The target is a bacterial cyclin N-terminal domain-containing protein.

Target sequence: MNIEPSDISDTEFIRQLEQLQLAPKHFNHLGHLRLTWLYLQHFPADIASAKVCQTISNYARYLNAPQKFHLTVTCTLVQIIAQRMQRSHHDNWRAFYCDNKDLLENTIELVQQCFSIDIFELEIARTQLIEADLYTFQ

Starting minibinder: QLSEFEELFEELIEALENSGQPPEFIELLARIFRRLIRRLRQASEESKEKEIKVFREFISFAQAILRNQ

This is the structural model for those sequences.
């Protein structure tokens, strides 16, 4: 699992990813979490969900790797990160990442505990949003 | 005013469908719209202005998708 921080600035990371110019080595799980956190600095969780989904799916399609996009997991992670931000403040991405390493290390468990069904085994969850039924995000 | 927001969103959804956006993405946008409308209907006087602002930001996001086609 790649856990090294990117040396690209937050502004450049967003710009390069949105413009399909980001080097593929930065398009990993850590990069997805970074994008999510950065959008949540400027957008409410629902809007951030739509933006993350648009940006990640566009980039995955550009790389001919559409399977790297999972709609239900992506939206659930946005809500999880948004909730954590309500509980504590961080000045930058690195500070947030250092306090929330379980988002990288235990992602499957964190997402799956929000659902009564196994959403990682449910193929339709990749392309249709399944609402979390075991946890209410506020 | 809520009927005006609903009418605007229906027009935006139709335009997004005609622009070739993926059906699953359009469905996500529709679900978000319904949630925001529900929040606005349930908003206290204290939170109503905040919820309207979020709704307008969402509409601006959807409109920007059409302009970038």
């Amino acid at each position: 699992m790649n856990i090294e921080p990117s040396d690209i600035s937050d502004t450049e990371f967003i710009r390069q990813l949105e413009q399909l110019q980001l080097a593929p080595k930065h398009f990993n799980h850590l990069g997805h979490l970074r994008l999510t956190w950065l959008y949540l600095q400027h957008f409410p969780a629902d809007i951030a969900s739509a933006k993350v989904c648009q940006t990640i799916s566009n980039y995955a399609r550009y790389l001919n790797a559409p399977q790297k996009f999972h709609l239900t997991v992506t939206c659930t992670l946005v809500q999880i990160i948004a909730q954590r931000m309500q509980r504590s403040h961080h000045d930058n991405w690195r500070a947030f990442y250092c306090d929330n390493k379980d988002l990288l290390e235990n992602t499957i468990e964190l997402v799956q505990q929000c659902f009564s069904i196994d959403i990682f085994e449910l193929e339709i969850a990749r392309t249709q949003l399944i609402e979390a039924d075991l946890y209410t995000f506020q | 005013q809520l009927s005006e927001f609903e009418e605007l969103f229906e027009e935006l959804i139709e335009a997004l469908e005609n622009s070739g956006q993926p059906p699953e993405f359009i469905e996500l946008l529709a679900r978000i719209f319904r949630r925001l409308i529900r929040r606005l209907r349930q908003a206290s006087e204290e939170s109503k202005e905040k919820e309207i602002k979020v709704f307008r930001e969402f509409i601006s996001f959807a409109q920007a998708i059409l302009r970038n086609q």

All structures and effects on binding described here come from computational prediction, not from measurement.

## Mutant 1: L36K

What happens when L36K puts a positive charge on the binder's second helix, where Leu36 only grazes the target's Asp46?

The mutant is predicted to bind more weakly than the starting design. Lys36 forms a salt bridge with Asp46, and binder Pro22 gains contact with target Arg61, but the binder's Arg35 and Arg39 both lose their bridges to Asp46. The lysine seems to compete for an acid that already has partners. The starting design remains the current lead.

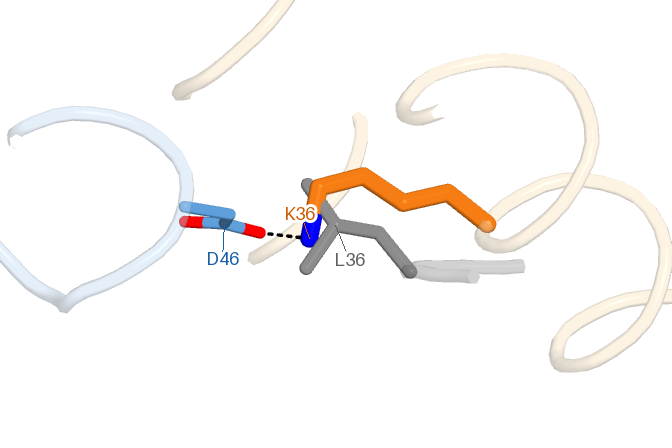
L36K beside target Asp46, with the old side chain in gray, the new one in orange and target residues in blue. Dashes in these pictures mark polar contacts in a single prediction; the text counts only contacts that most of the models share.

## Mutant 2: R35Y

Binder Arg35, on the second helix, lies against target Asp46 and forms salt bridges with it and with Glu131. How does the aromatic replacement R35Y fare?

The modelled interface deteriorates sharply. The mutant cannot be placed reliably on the target, so its contacts are unknown. Tyrosine has no positive charge to offer these acids, which probably explains the loss.

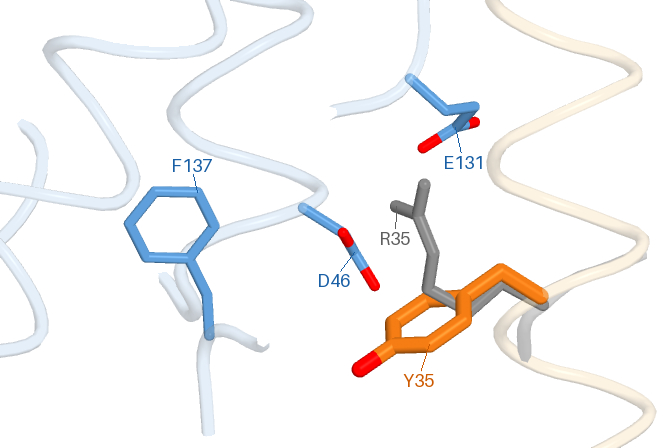
R35Y laid onto the earlier design's pose, with target Asp46, Glu131 and Phe137.

## Mutant 3: L29Q and E57D

Leu29, on the binder's second helix, brushes target Ala50, while Glu57, on the third, lightly touches target Pro44 and Ile47. What do L29Q and E57D do together?

Predicted binding becomes much weaker, and no dependable binding arrangement emerges. Glutamine brings a polar group toward a nonpolar patch, and aspartate is shorter than glutamate and less favorable in a helix. Either could matter, but this mutant cannot separate them.

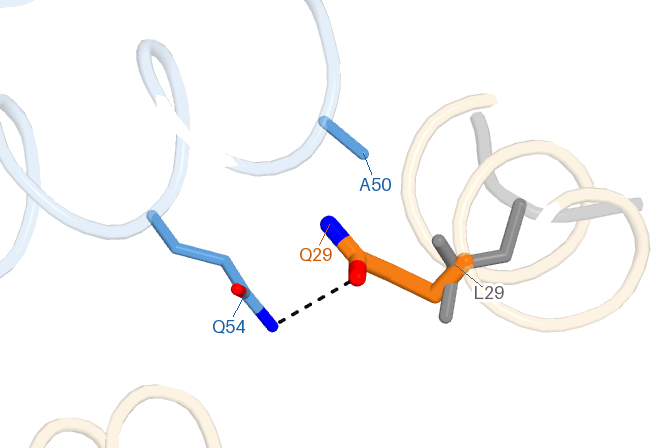
L29Q with target Ala50 and Gln54.

## Mutant 4: R35E

What if R35E reverses the charge of binder Arg35, the salt-bridge partner of target Asp46 and Glu131?

This mutant is predicted to bind far more weakly, and its position on the target is uncertain. Glutamate would face acids that repel it. Since neutral tyrosine also fares badly, the simplest reading is that the site depends on arginine's positive charge.

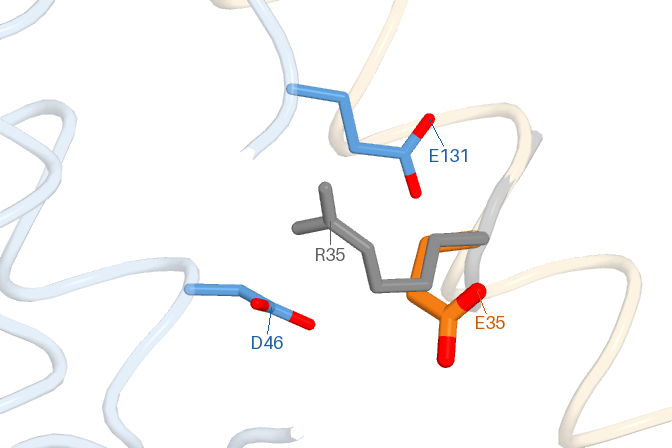
R35E with target Asp46 and Glu131.

## Mutant 5: E57Y

Binder Glu57 makes only glancing contact with target Pro44 and Ile47. How does the interface respond when E57Y supplies a large ring?

The modelled interface deteriorates. Tyr57 does settle against target Phe43 and Ile47, but elsewhere binder Arg35 loses its salt bridge to Glu131. The rigid ring may nudge the binder out of position, trading a useful charge pair for local packing.

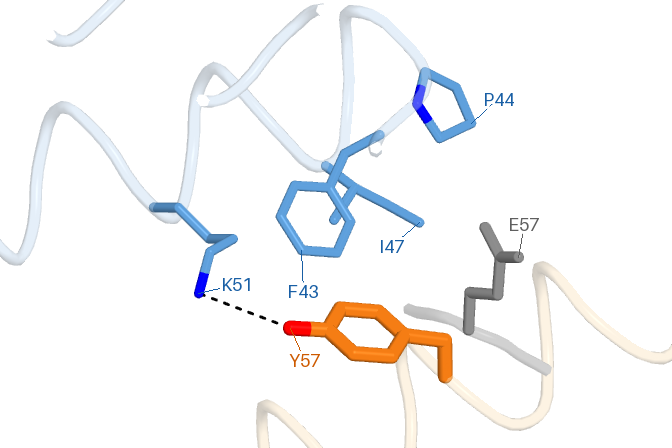
E57Y with target Phe43, Pro44, Ile47 and Lys51.

## Mutant 6: V54I

Val54, on the binder's third helix, rests against target Pro44. What is the effect of V54I, which adds one carbon?

Predicted binding is essentially unchanged. Ile54 meets Pro44 just as valine does, suggesting that either of these branched, nonpolar side chains serves. The edit is not carried forward.

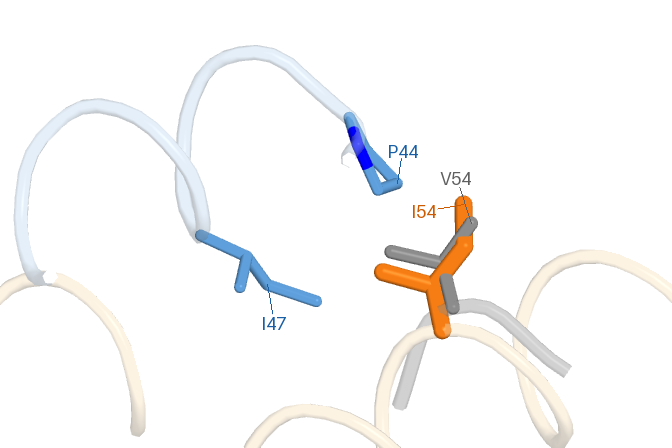
V54I with target Pro44 and Ile47.

## Mutant 7: E24S and V54I

Glu24, on the binder's second helix, leans on target Thr127, and binder Val54 on target Pro44. What comes of combining E24S with V54I?

The pair is predicted to bind more weakly. Ser24 still touches Thr127, and Ile54 still touches Pro44. Because V54I alone makes little difference, E24S is the likelier cause. The contacts do not show why, though serine offers less surface than glutamate and is less inclined to form a helix.

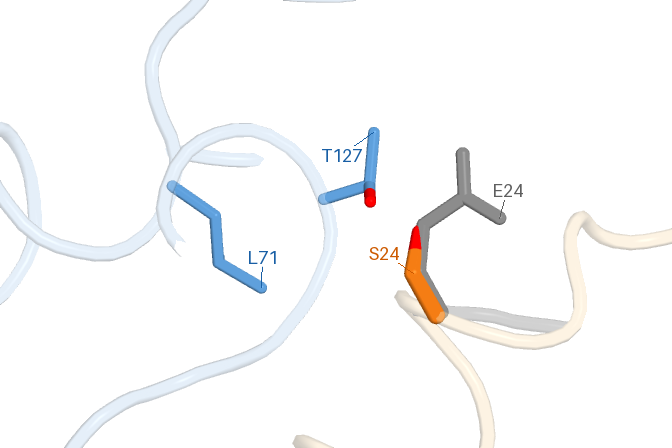
E24S with target Leu71 and Thr127.

## Mutant 8: F58E

The ring of Phe58, on the binder's third helix, sits against target Ile47. Where does F58E, an exchange of ring for acid, leave the design?

The modelled interface deteriorates severely, with no trustworthy placement of the binder. Isoleucine cannot compensate a charge or make side-chain hydrogen bonds, so glutamate is probably a poor neighbor for it. Losing the ring may also loosen the binder's own helical bundle.

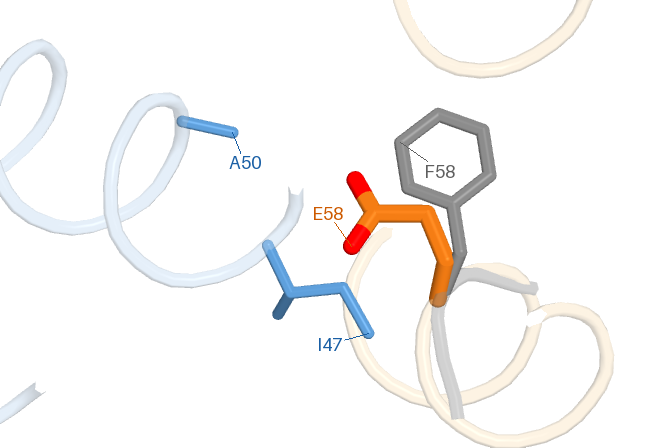
F58E laid onto the earlier design's pose, with target Ile47 and Ala50.

## Mutant 9: V54F

How does the contact between binder Val54 and target Pro44 respond to the much larger side chain of V54F?

Weaker binding is predicted. Phe54 still lies against Pro44 and finds no new partner. With isoleucine tolerated and phenylalanine disfavored, the position appears to have room for a little extra bulk but not for a ring.

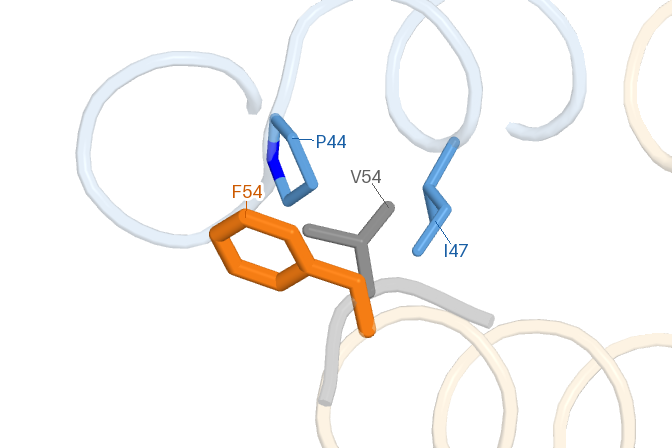
V54F with target Pro44 and Ile47.

## Mutant 10: F25I

Phe25, on the binder's second helix, contacts target Gln54. What follows when F25I replaces its flat ring with a branched chain?

The mutant is predicted to bind more tightly. Ile25 keeps Gln54 and also reaches target Cys53, Ser57 and Phe69. Elsewhere, binder Pro22 meets target Arg61, and binder Ile32 meets target Ala50. The smaller side chain probably fits this spot more snugly, letting the helix settle closer. F25I is carried forward, and this mutant becomes the current lead.

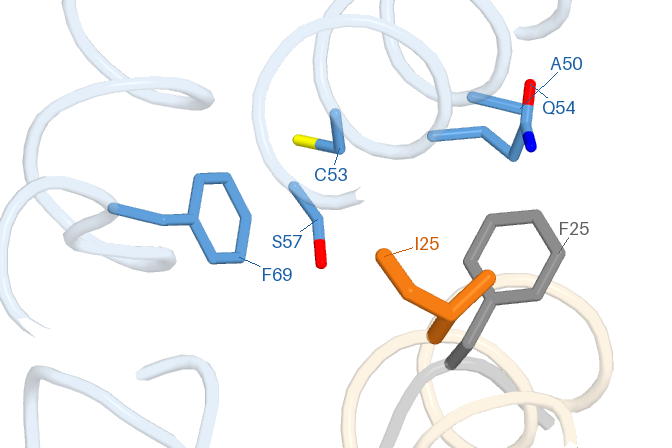
F25I with target Ala50, Cys53, Gln54, Ser57 and Phe69.

## Mutant 11: E57M

In the current lead, binder Glu57 lies against target Ile47. What does the uncharged, flexible side chain of E57M do there?

The modelled interface improves. Met57 keeps Ile47 and adds target Phe43, a nonpolar pair that plausibly suits methionine better than an acid. Tyrosine reaches the same residues in the starting design yet fares worse, so flexibility may matter as well as nonpolar surface. E57M joins F25I in the current lead.

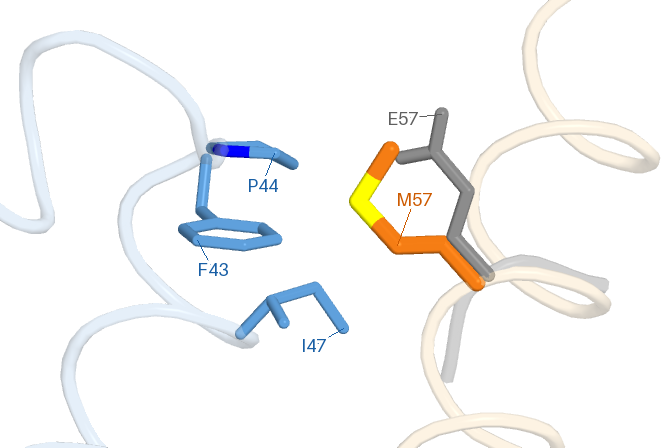
E57M with target Phe43, Pro44 and Ile47.

## Mutant 12: I65H

Ile65, late in the binder's third helix, rests on target Gln54. What changes when I65H introduces a polar ring?

The mutant is predicted to bind far more weakly. His65 still contacts Gln54, but binder Ile25 no longer does. The two isoleucines may work together to enclose Gln54, an arrangement that histidine disturbs, although the contacts alone hardly account for so large a drop.

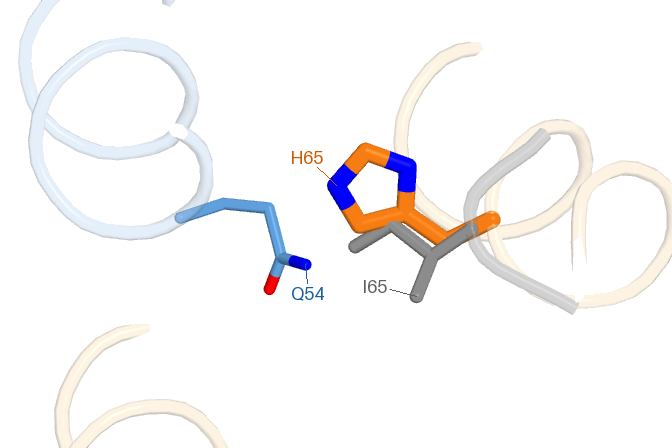
I65H with target Gln54.

## Mutant 13: F61Q

Phe61, on the binder's third helix, spreads across target Ala50, Lys51 and Gln54. How does the polar amide of F61Q compare?

The modelled interface holds about level. Gln61 gives up Ala50 and Gln54, contacts target Phe43, Ile47 and Lys51, and forms a hydrogen bond with Lys51. These new interactions seem to offset the loss of the ring. The current lead keeps Phe61.

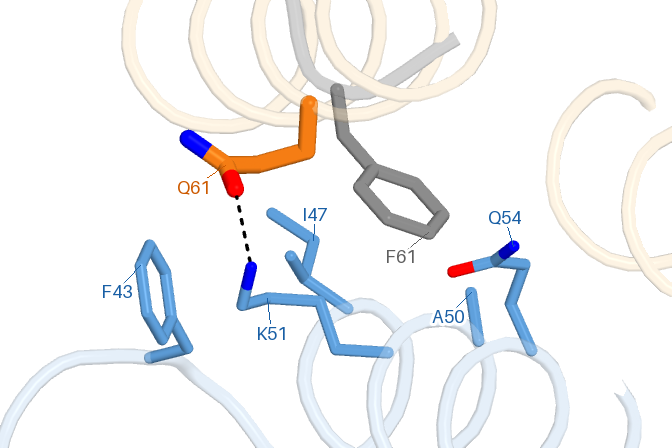
F61Q with target Phe43, Ile47, Ala50, Lys51 and Gln54.

## Mutant 14: I65P

What does I65P do to the binder's third helix, where Ile65 contacts target Gln54?

Predicted binding weakens. Pro65 only skims Gln54, and binder Ile25 again loses its contact with that residue. Proline tends to disrupt helices, but the loss it shares with histidine suggests that isoleucine's shape helps maintain the packing around Gln54.

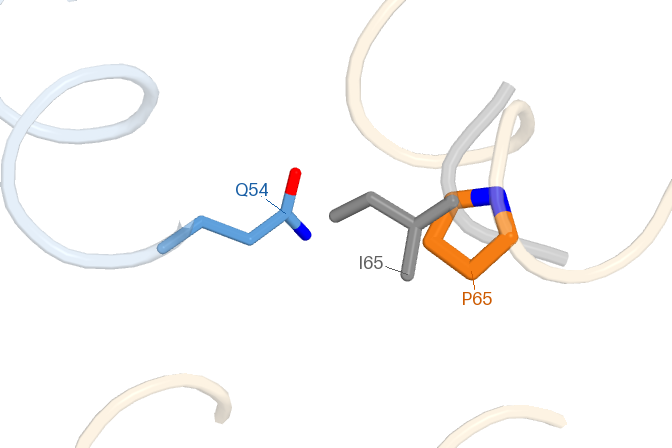
I65P with target Gln54.

## Mutant 15: L29F and R31V

On the binder's second helix, Leu29 grazes target Ala50. Nearby, binder Arg31 lies against target Leu129, hydrogen-bonds to its backbone and forms a salt bridge with target Glu131. What is the combined effect of L29F and R31V?

Together they give tighter predicted binding. Phe29 now presses against Ala50, Val31 retains only faint contact with Leu129 and Glu131, and binder Glu24 gains target Phe69. Fuller packing over the small alanine may outweigh the lost polar interactions, but neither edit is tested alone, so neither can take the credit. Both enter the current lead, alongside F25I and E57M.

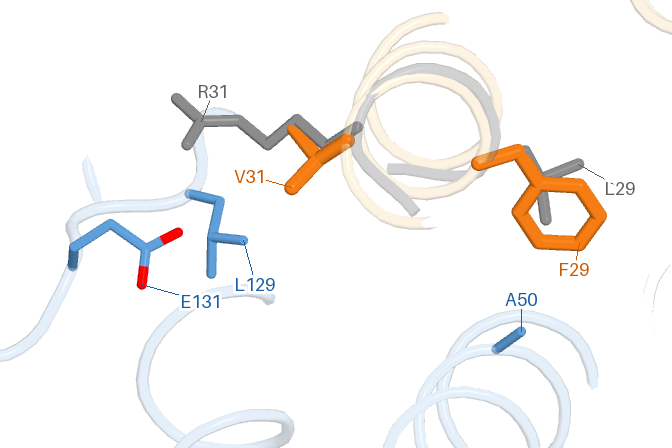
R31V and L29F with target Ala50, Leu129 and Glu131.

## Mutant 16: V31F

Binder Val31 scarcely reaches target Leu129 and Glu131. What difference does the larger side chain of V31F make?

Predicted binding stays about the same. Phe31 makes fuller contact with both residues, and binder Met57, which has shifted in the current lead, regains target Ile47. Covering this target loop apparently adds little, perhaps because a ring is an indifferent partner for glutamate. Val31 stays.

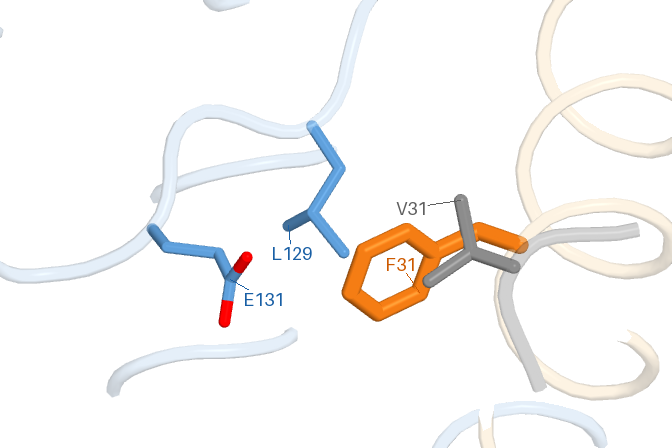
V31F with target Leu129 and Glu131.

## Mutant 17: F61W

Binder Phe61 covers target Ala50, Lys51 and Gln54. What happens when F61W enlarges its ring system?

The modelled interface deteriorates. Trp61 touches the same residues, and binder Met57 even gains target Phe43 and Ile47, so the contacts do not explain the decline. Tryptophan may simply be too bulky for a place that accepts phenylalanine or glutamine.

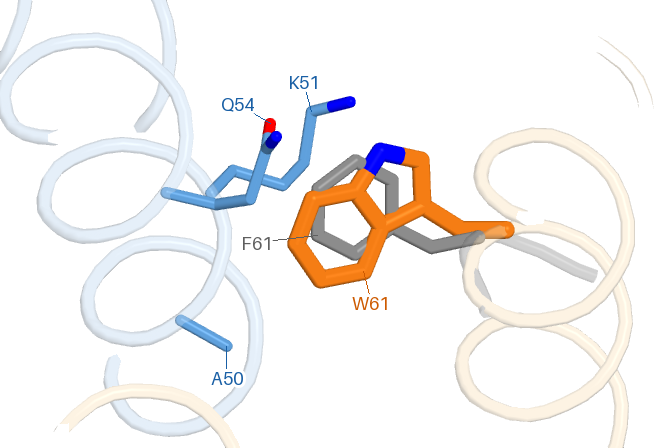
F61W with target Ala50, Lys51 and Gln54.

## Mutant 18: F61K

How does F61K fare, with a positive charge replacing the binder ring that lies over target Ala50, Lys51 and Gln54?

Much weaker binding is predicted. Lys61 contacts target Phe43 and Lys51, bringing like charges close together. Binder Met57 gains target Ile47, while binder Val54 loses target Pro44. Since neutral glutamine is tolerated here in an earlier lead, repulsion from Lys51 is a likelier cause than the missing ring.

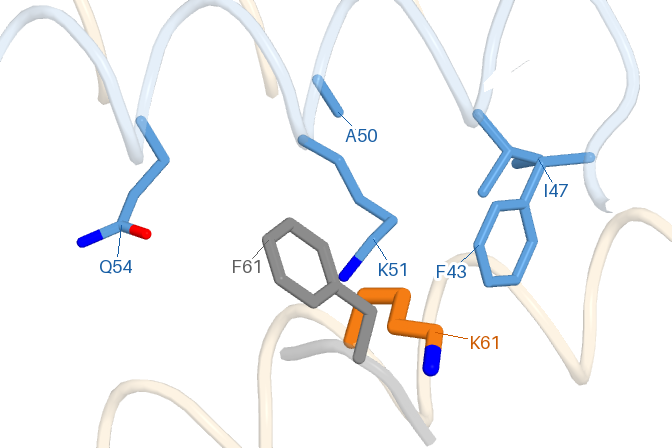
F61K with target Phe43, Ile47, Ala50, Lys51 and Gln54.

## What this target wants from a binder

The best design overall is mutant 15, carrying F25I, L29F, R31V and E57M. It is predicted to bind far more tightly than the starting design, with a confidently modelled interface.

Final sequence: QLSEFEELFEELIEALENSGQPPEIIELFAVIFRRLIRRLRQASEESKEKEIKVFRMFISFAQAILRNQ

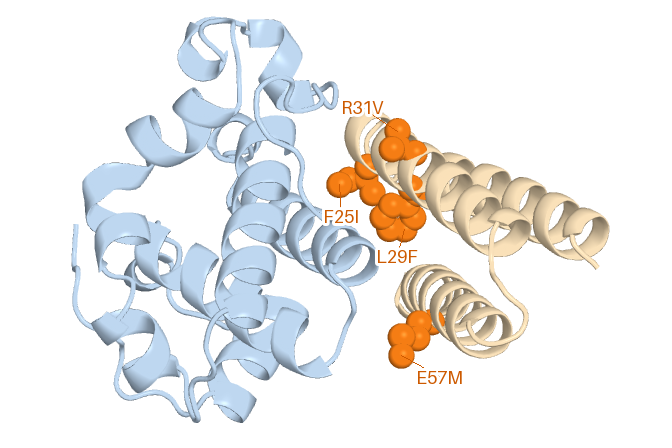
The final complex, with the target in pale blue, the binder in pale orange and side chains that differ from the start as orange spheres.

The predictions favor a largely nonpolar face built from the binder's second and third helices. On the second, branched Ile25 fits among target Cys53, Gln54, Ser57 and Phe69, and Glu24 appears preferable to serine beside target Thr127. Binder Leu28 and Ile32 add packing but are never varied. Phe29 covers target Ala50, though its benefit is seen only together with R31V. Position 31 then accepts valine or phenylalanine.

On the third helix, the predictions favor valine or isoleucine at 54 against target Pro44, flexible methionine at 57 near the same patch, Phe58 against target Ile47 and Ile65 against target Gln54. Position 61 does best with an uncharged side chain of moderate size, either phenylalanine or glutamine.

Positive charge is favored where it has an acidic partner: binder Arg35 bridges target Asp46 and Glu131, and binder Arg39 also pairs with Asp46. The predictions argue against replacing Arg35, adding a competing lysine at 36, putting an acid at 58 or placing a positive charge at 61 beside target Lys51. They also disfavor rings at 54 and 57, tryptophan at 61, and histidine or proline at 65, even though most of these still touch the target.